The target is a nuclear transport factor 2 family protein: MKRPQPGPSVIFRSLLLAAAATLAACGQTLTVEQQVIATIRQMEEKIENGERRPFMEYISEDFTGQDGRMTRDEVRALVVMQLNRHHRLHAQLFPIFVTETGEGRAEARFRALITGGPGWFPERGQVYDFETSWRDEGGDWLLEAASWDPVPLDEALDAL

The starting design is a 63-residue minibinder: MTREEILETFYEAKREFKKAIKEGAPEEKILYYLRLTVLAFNAYVYGHKPALELLERMLEEGQ

Folding the sequences together gives this model.
Amino acid sequence: MKRPQPGPSVIFRSLLLAAAATLAACGQTLTVEQQVIATIRQMEEKIENGERRPFMEYISEDFTGQDGRMTRDEVRALVVMQLNRHHRLHAQLFPIFVTETGEGRAEARFRALITGGPGWFPERGQVYDFETSWRDEGGDWLLEAASWDPVPLDEALDAL
Amino acid sequence: MTREEILETFYEAKREFKKAIKEGAPEEKILYYLRLTVLAFNAYVYGHKPALELLERMLEEGQ
Repeated sequence: MKRPQPGPSVIFRSLLLAAAATLAACGQTLTVEQQVIATIRQMEEKIENGERRPFMEYISEDFTGQDGRMTRDEVRALVVMQLNRHHRLHAQLFPIFVTETGEGRAEARFRALITGGPGWFPERGQVYDFETSWRDEGGDWLLEAASWDPVPLDEALDAL
Repeated sequence: MTREEILETFYEAKREFKKAIKEGAPEEKILYYLRLTVLAFNAYVYGHKPALELLERMLEEGQ
């Protein structure tokens, strides 16, 4: 008998190929929500590390802030002033809610605690509610609009 | 920290935050517990490793 029936090795190879294909198919594409959240987290990292230019690169040249009362250059000036005033800034992000608003467009709403000081214990801080608008440009999400409003500290954890 | 410890920290920090508000504690104390609460939330719910690392450092320094 020179040609045996398909043996265990054929079944084993087929199972390995199926497993490999399953793994490759499972892990490749982030949702819009995940992409926008990841972008916001990257901006947080840049500002906390004092990386002013990389932080600003997430902000569209067409950016408008505070319902048109602030330009991109005014946001840059604010960031520079805050980093010069406070050796280090920290942002603690509350849950981020993302809504896709069109092809390559999203809105994200979140609360943030912004603190400054030289150590791990905040000396000063303010809570803001952020409303942000984002546009995907070639796989890079850029902030095209933002508004932020202060939240009293005694109300900061109402949603948690 | 274990997930159970993170969750316990979240509720304790939230409780201490509410107590600090009610007692009119210094703003630095209020902000400390607010920050711990939000970090613990990010570490527990989202598995955010940078939040966990900062949470752990703050707890060590706060002793």

The site spans target strands carrying H90, Q92 and L113, a loop presenting W120, F121 and P122, and a largely hydrophobic stretch from L153 to L160, with the helix bearing R41 alongside. The binder's second helix makes most of the contacts, flanked by its first and third. All structures and binding effects here are computational estimates that only experiments could confirm. Each mutant is compared with the parent, the best design so far, and mutated positions always belong to the binder.

I30D and L54W alter a second-helix isoleucine resting on target L153 and a third-helix leucine against target W120. Predicted binding is essentially unchanged, so the parent stays. D30 only grazes L153, while W54 reaches target H90 as well as W120. A loss and a gain may cancel, or neither may matter much.

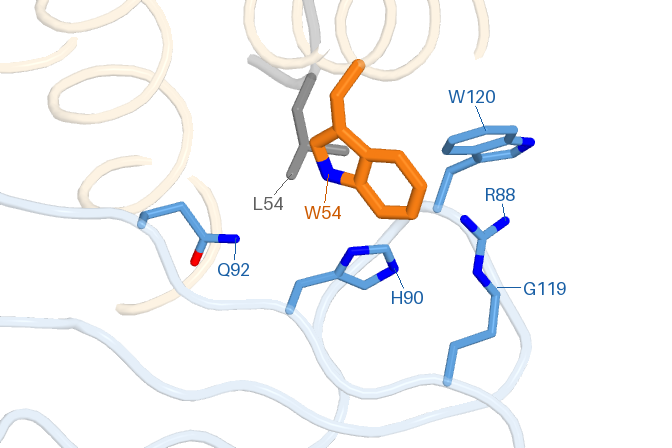
L54W near target H90 and W120, with the old side chain gray, the new one orange and target residues blue. Only one of the repeated predictions is pictured each time, with dashes for its possible hydrogen bonds; some don't hold up in repeat predictions, and the text doesn't count them.

I30Y changes the same neighbor of target L153, while E61S shortens a third-helix glutamate lying on target W120 and F121. The pair is expected to reduce affinity sharply. Y30 still meets L153, but S61 has no steady partner and binder Y32 loses F121, suggesting a loosened hold on the aromatic loop.

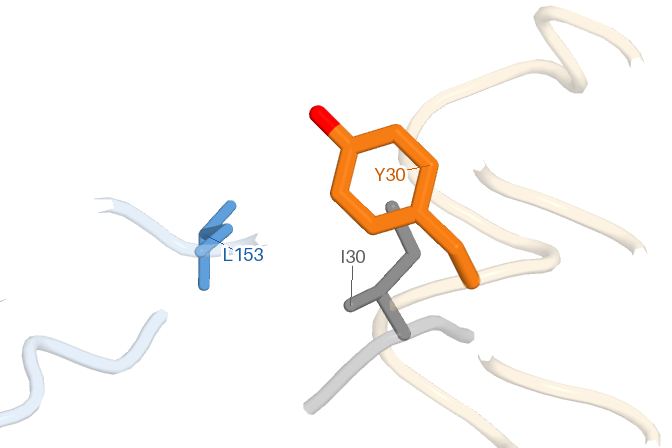
I30Y beside target L153.

In the second helix, E27R replaces a contact with target L153, and L31K a leucine nestled among target P122, R124, G125 and L153. This is predicted to destabilize the complex severely, and no reliable binding arrangement emerges. Burying a charge in the leucine's place is one plausible cost.

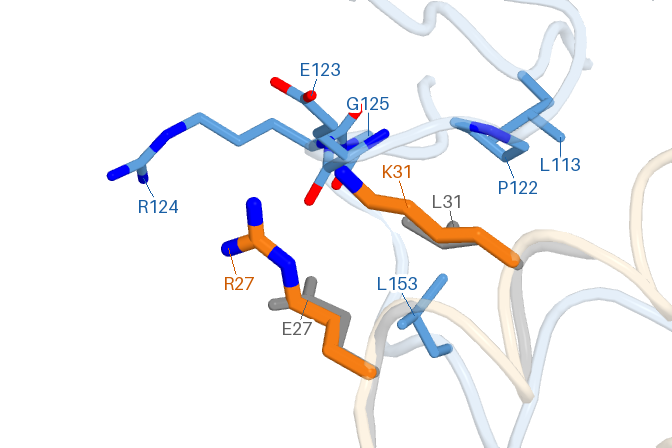
L31K and E27R overlaid on the parent's pose, near target P122, R124 and L153.

Binder N42 hydrogen-bonds to target R41 and the L93 backbone, while binder M58 just brushes target W120 and F121. Combining N42Y with M58W is predicted to impair binding greatly. The binder's placement becomes uncertain, but a tyrosine probably cannot reproduce the small amide's hydrogen bonds.

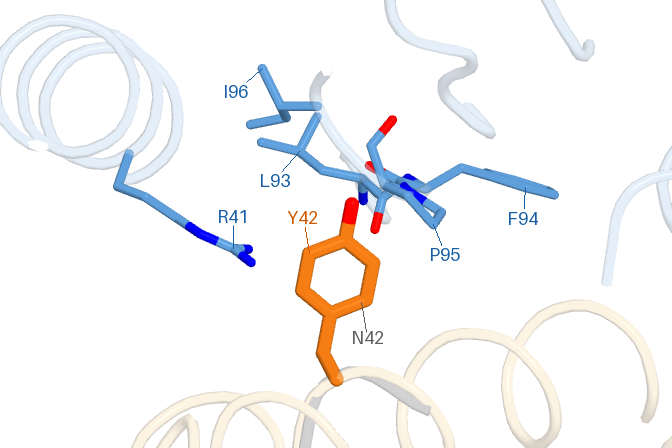
N42Y superimposed on the parent's pose, beside target R41 and L93.

E27D shortens the glutamate against target L153, and E28K reverses a charge at the fringe of target P122 and E123. Expected affinity stays about level, and neither mutation is kept. Both new side chains only skim those partners, so these positions seem peripheral.

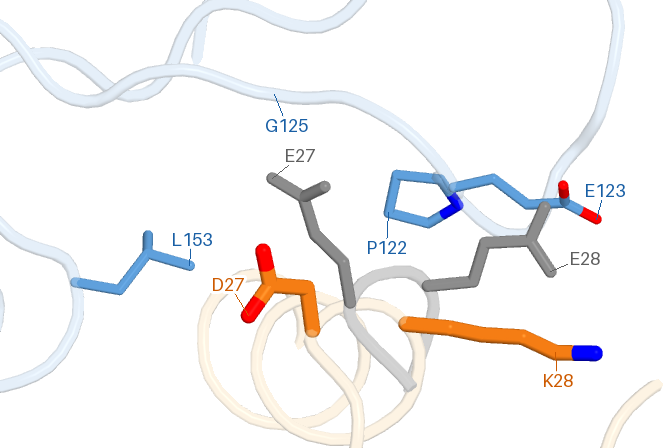
E27D and E28K with target P122, E123 and L153.

F17L and F41L exchange two rings for leucines, one in the first helix on target L157, the other in the second on target P95 and L160. Together they are predicted to impair binding. L17 retains L157, but L41 loses L160, and binder L34 and T37 slip off L157. The smaller side chains probably fill this hydrophobic patch less well.

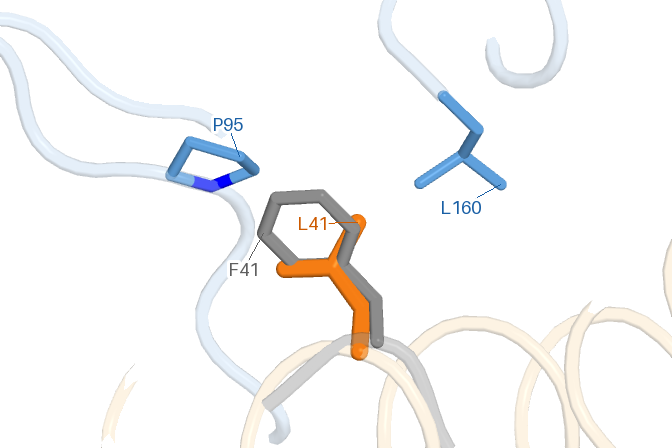
F41L near target P95 and L160.

L34E puts an acid where leucine contacts target L113, A156 and L157, and E61G removes the side chain along target W120 and F121. A large reduction in affinity is expected, with no dependable model of the complex. Charge in a hydrophobic pocket and a helix-weakening glycine could both contribute.

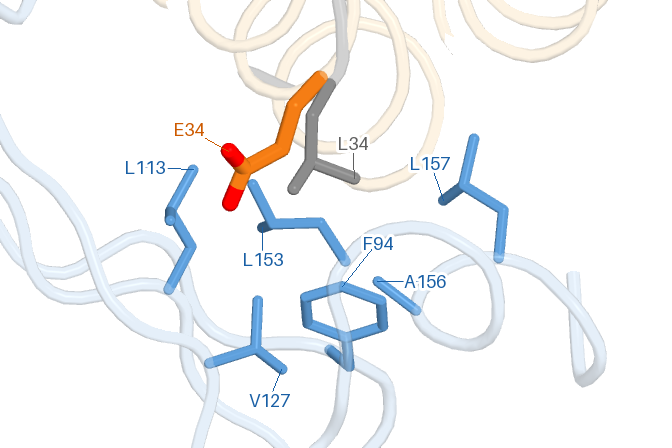
L34E placed on the parent's pose, among target L113, A156 and L157.

K14H replaces the first-helix lysine that hydrogen-bonds to the target's L160 backbone, and comes with E27R beside target L153. The mutations are predicted to destabilize the complex strongly, leaving its geometry unresolved. Histidine may be too short for that bond, although E27R, common to two unfavorable mutants, could also be responsible.

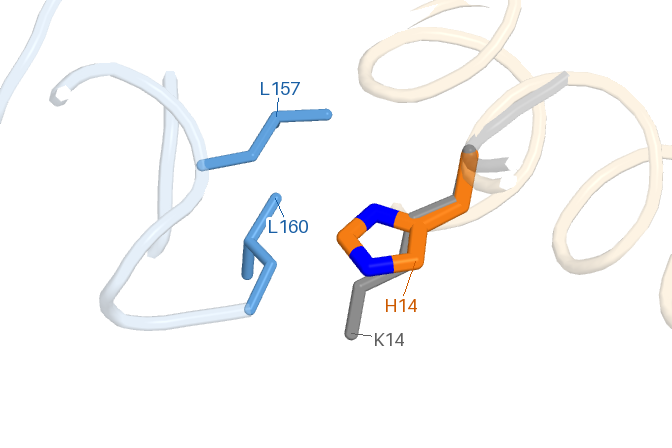
K14H overlaid on the parent's pose, near target L157 and L160.

K14Y changes that same link to target L160, while V38I enlarges a second-helix valine against target Q92 and F94. Binding is predicted to be heavily impaired, and the binder finds no convincing position. A lost hydrogen bond or crowding by the extra methyl group might explain it.

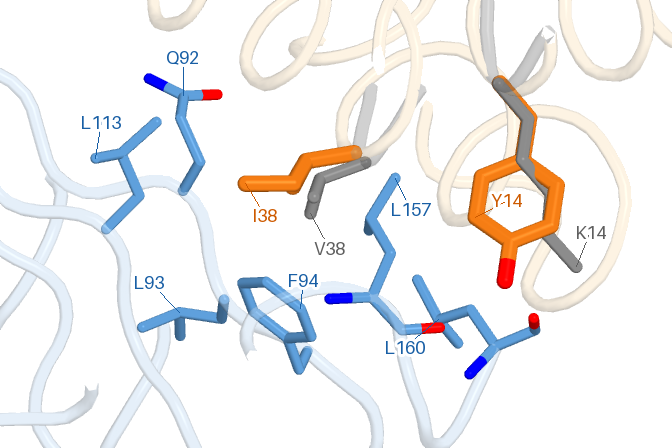
V38I and K14Y on the parent's pose, with target Q92, F94 and L160.

R35N replaces a second-helix arginine that hydrogen-bonds to target H90 and the W120 backbone and lies along Q92, L113 and P122. With it comes V38Q, facing target Q92 and F94. The combination is expected to reduce affinity greatly. N35 keeps only L113, Q38 retains the valine's partners, and binder N42 loses its bond to target R41. Asparagine likely spans too little of this surface, and glutamine may suit F94 poorly.

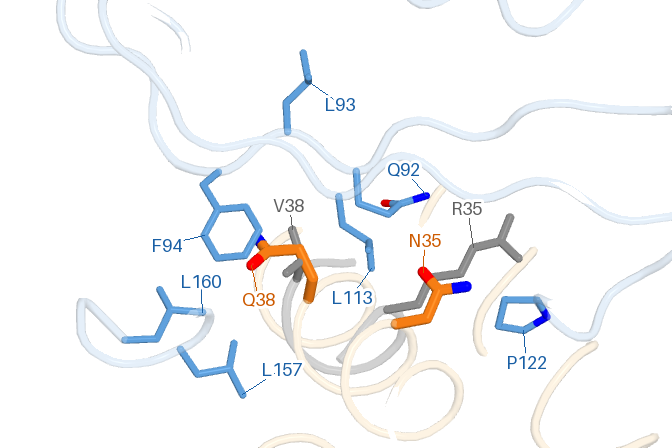
R35N and V38Q near target Q92, F94 and L113.

L31I shifts the branch point of the leucine between target P122 and L153, and N42L replaces the amide bonded to target R41 and L93. Marked destabilization of the complex is predicted, without a trustworthy structure to inspect. Leucine's side chain cannot form those hydrogen bonds, though isoleucine's shape may matter too.

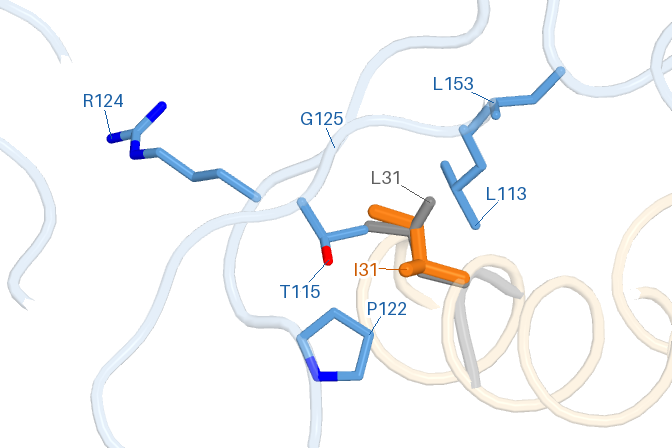
L31I superimposed on the parent's pose, among target P122, R124, G125 and L153.

Y32F removes the hydroxyl from a second-helix ring on target F121, and L34W enlarges the leucine facing target L113, A156 and L157. This mutant is predicted to impair binding severely. Its contacts cannot be assigned with confidence, but tryptophan may overfill the pocket.

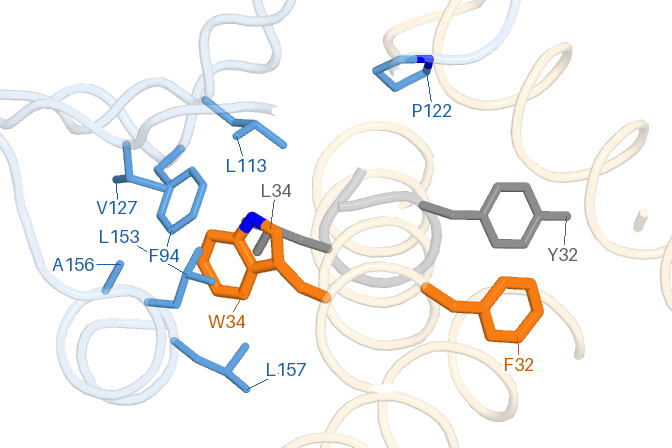
L34W and Y32F with target L113, P122, A156 and L157.

Y11H alters a first-helix residue with no steady target contact, and L54K replaces the leucine on target W120. The pair is expected to enhance affinity substantially, and this mutant becomes the parent. K54 still lies against W120 and forms salt bridges with target E44 and E48, while binder M58 settles onto W120. Lysine probably works by offering its aliphatic stem to the ring and its charged tip to the acids. H11 makes no steady contact either, though its contribution is not isolated.

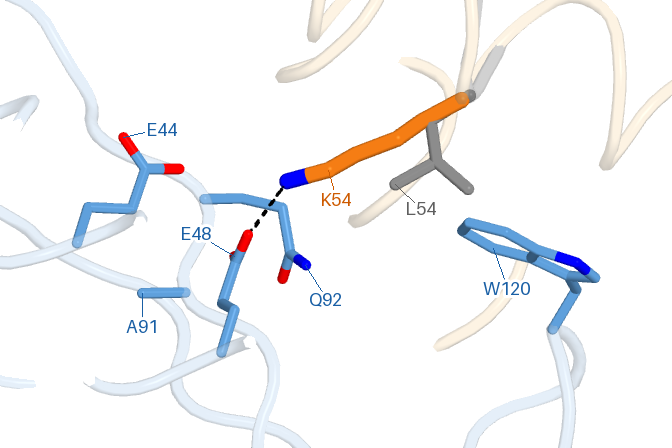
L54K with target E44, E48 and W120.

On this parent, Y32R and L39P change second-helix residues touching target F121 and Q92, respectively. They are predicted to destabilize the complex. R32 has no lasting partner, P39 scarcely reaches Q92, and binder R35 loses its bond to the target's W120 backbone. Lost aromatic packing and a proline-distorted helix are both plausible causes.

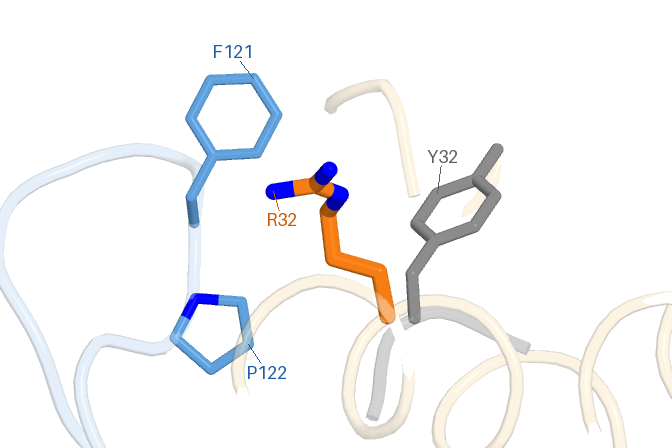
Y32R near target F121 and P122.

T37F enlarges a second-helix threonine on target L157, while F41M replaces the ring against target P95 and L160. Affinity is expected to fall steeply, and no well-defined complex results. Phenylalanine may crowd position 37, and methionine, like leucine earlier, may be a poor substitute for the ring at 41.

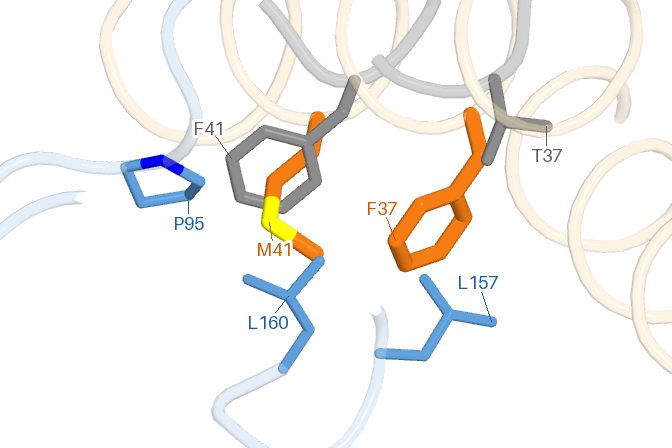
F41M and T37F on the parent's pose, beside target P95, L157 and L160.

R35M replaces the arginine hydrogen-bonded to target H90 and the W120 backbone, and G62A adds a methyl where the third helix hardly reaches target F121. These mutations are predicted to improve binding, and both pass into the parent. M35 gives up the hydrogen bonds but lies against target Q92, L113, T115 and P122, while A62 rests on F121. Better nonpolar packing at either position could explain the gain, as could alanine's preference for helices.

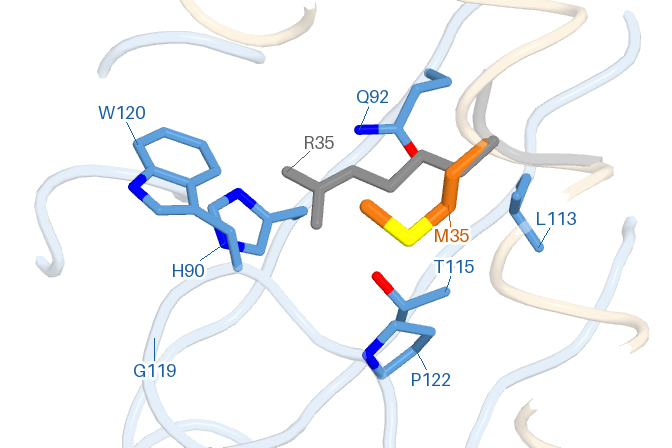
R35M among target Q92, L113, T115 and P122.

I21V trims a first-helix contact with target L153 and D154, and L34Y puts a ring in place of the leucine on target L113, A156 and L157. The prediction is a strongly destabilized complex. Y34 adds target V127 and L153 to its partners, but binder V21 and E27 lose L153, and binder M35 loses target T115. The contacts alone hardly explain so large an effect, though tyrosine may wedge the surfaces apart.

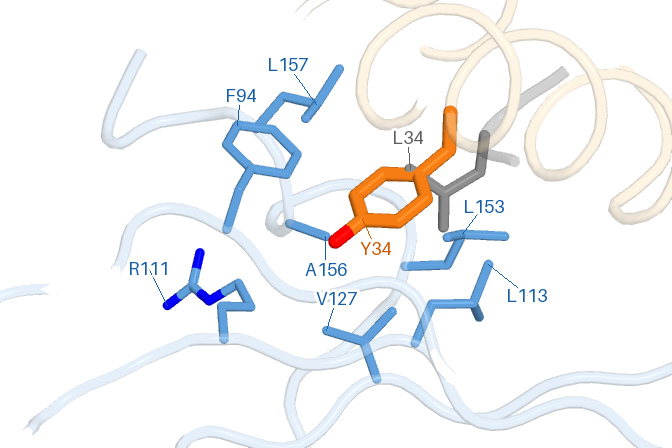
L34Y among target L113, V127, L153, A156 and L157.

The best design carries Y11H, R35M, L54K and G62A, and is predicted to bind far better than the starting one: MTREEILETFHEAKREFKKAIKEGAPEEKILYYLMLTVLAFNAYVYGHKPALEKLERMLEEAQ

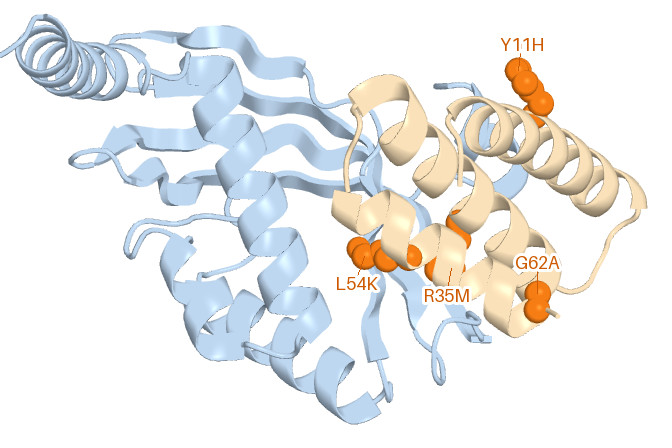
The final complex, with the target pale blue, the binder pale orange and side chains that differ from the start as orange spheres.

The predictions favor a closely fitted, mostly nonpolar second helix: L31 against target P122 and L153, L34 between target L113 and L157, a long, flexible M35 across the strands, a compact V38 by target F94, and an aromatic F41 on target P95 and L160. Around this core they favor polar side chains with specific partners: K14 for the target's L160 backbone, N42 for target R41 and L93, and K54 for target E44 and E48. Binder Y32, M58, E61 and A62 cover the target's W120 and F121.

Because the mutations came in pairs, each single-position preference is an inference. Binder positions 27, 28 and 30 tolerate some substitutions, but the predictions argue against charge or large rings at 34, arginine at 27, replacing the amide at 42, giving up the ring at 41, and shortening E61.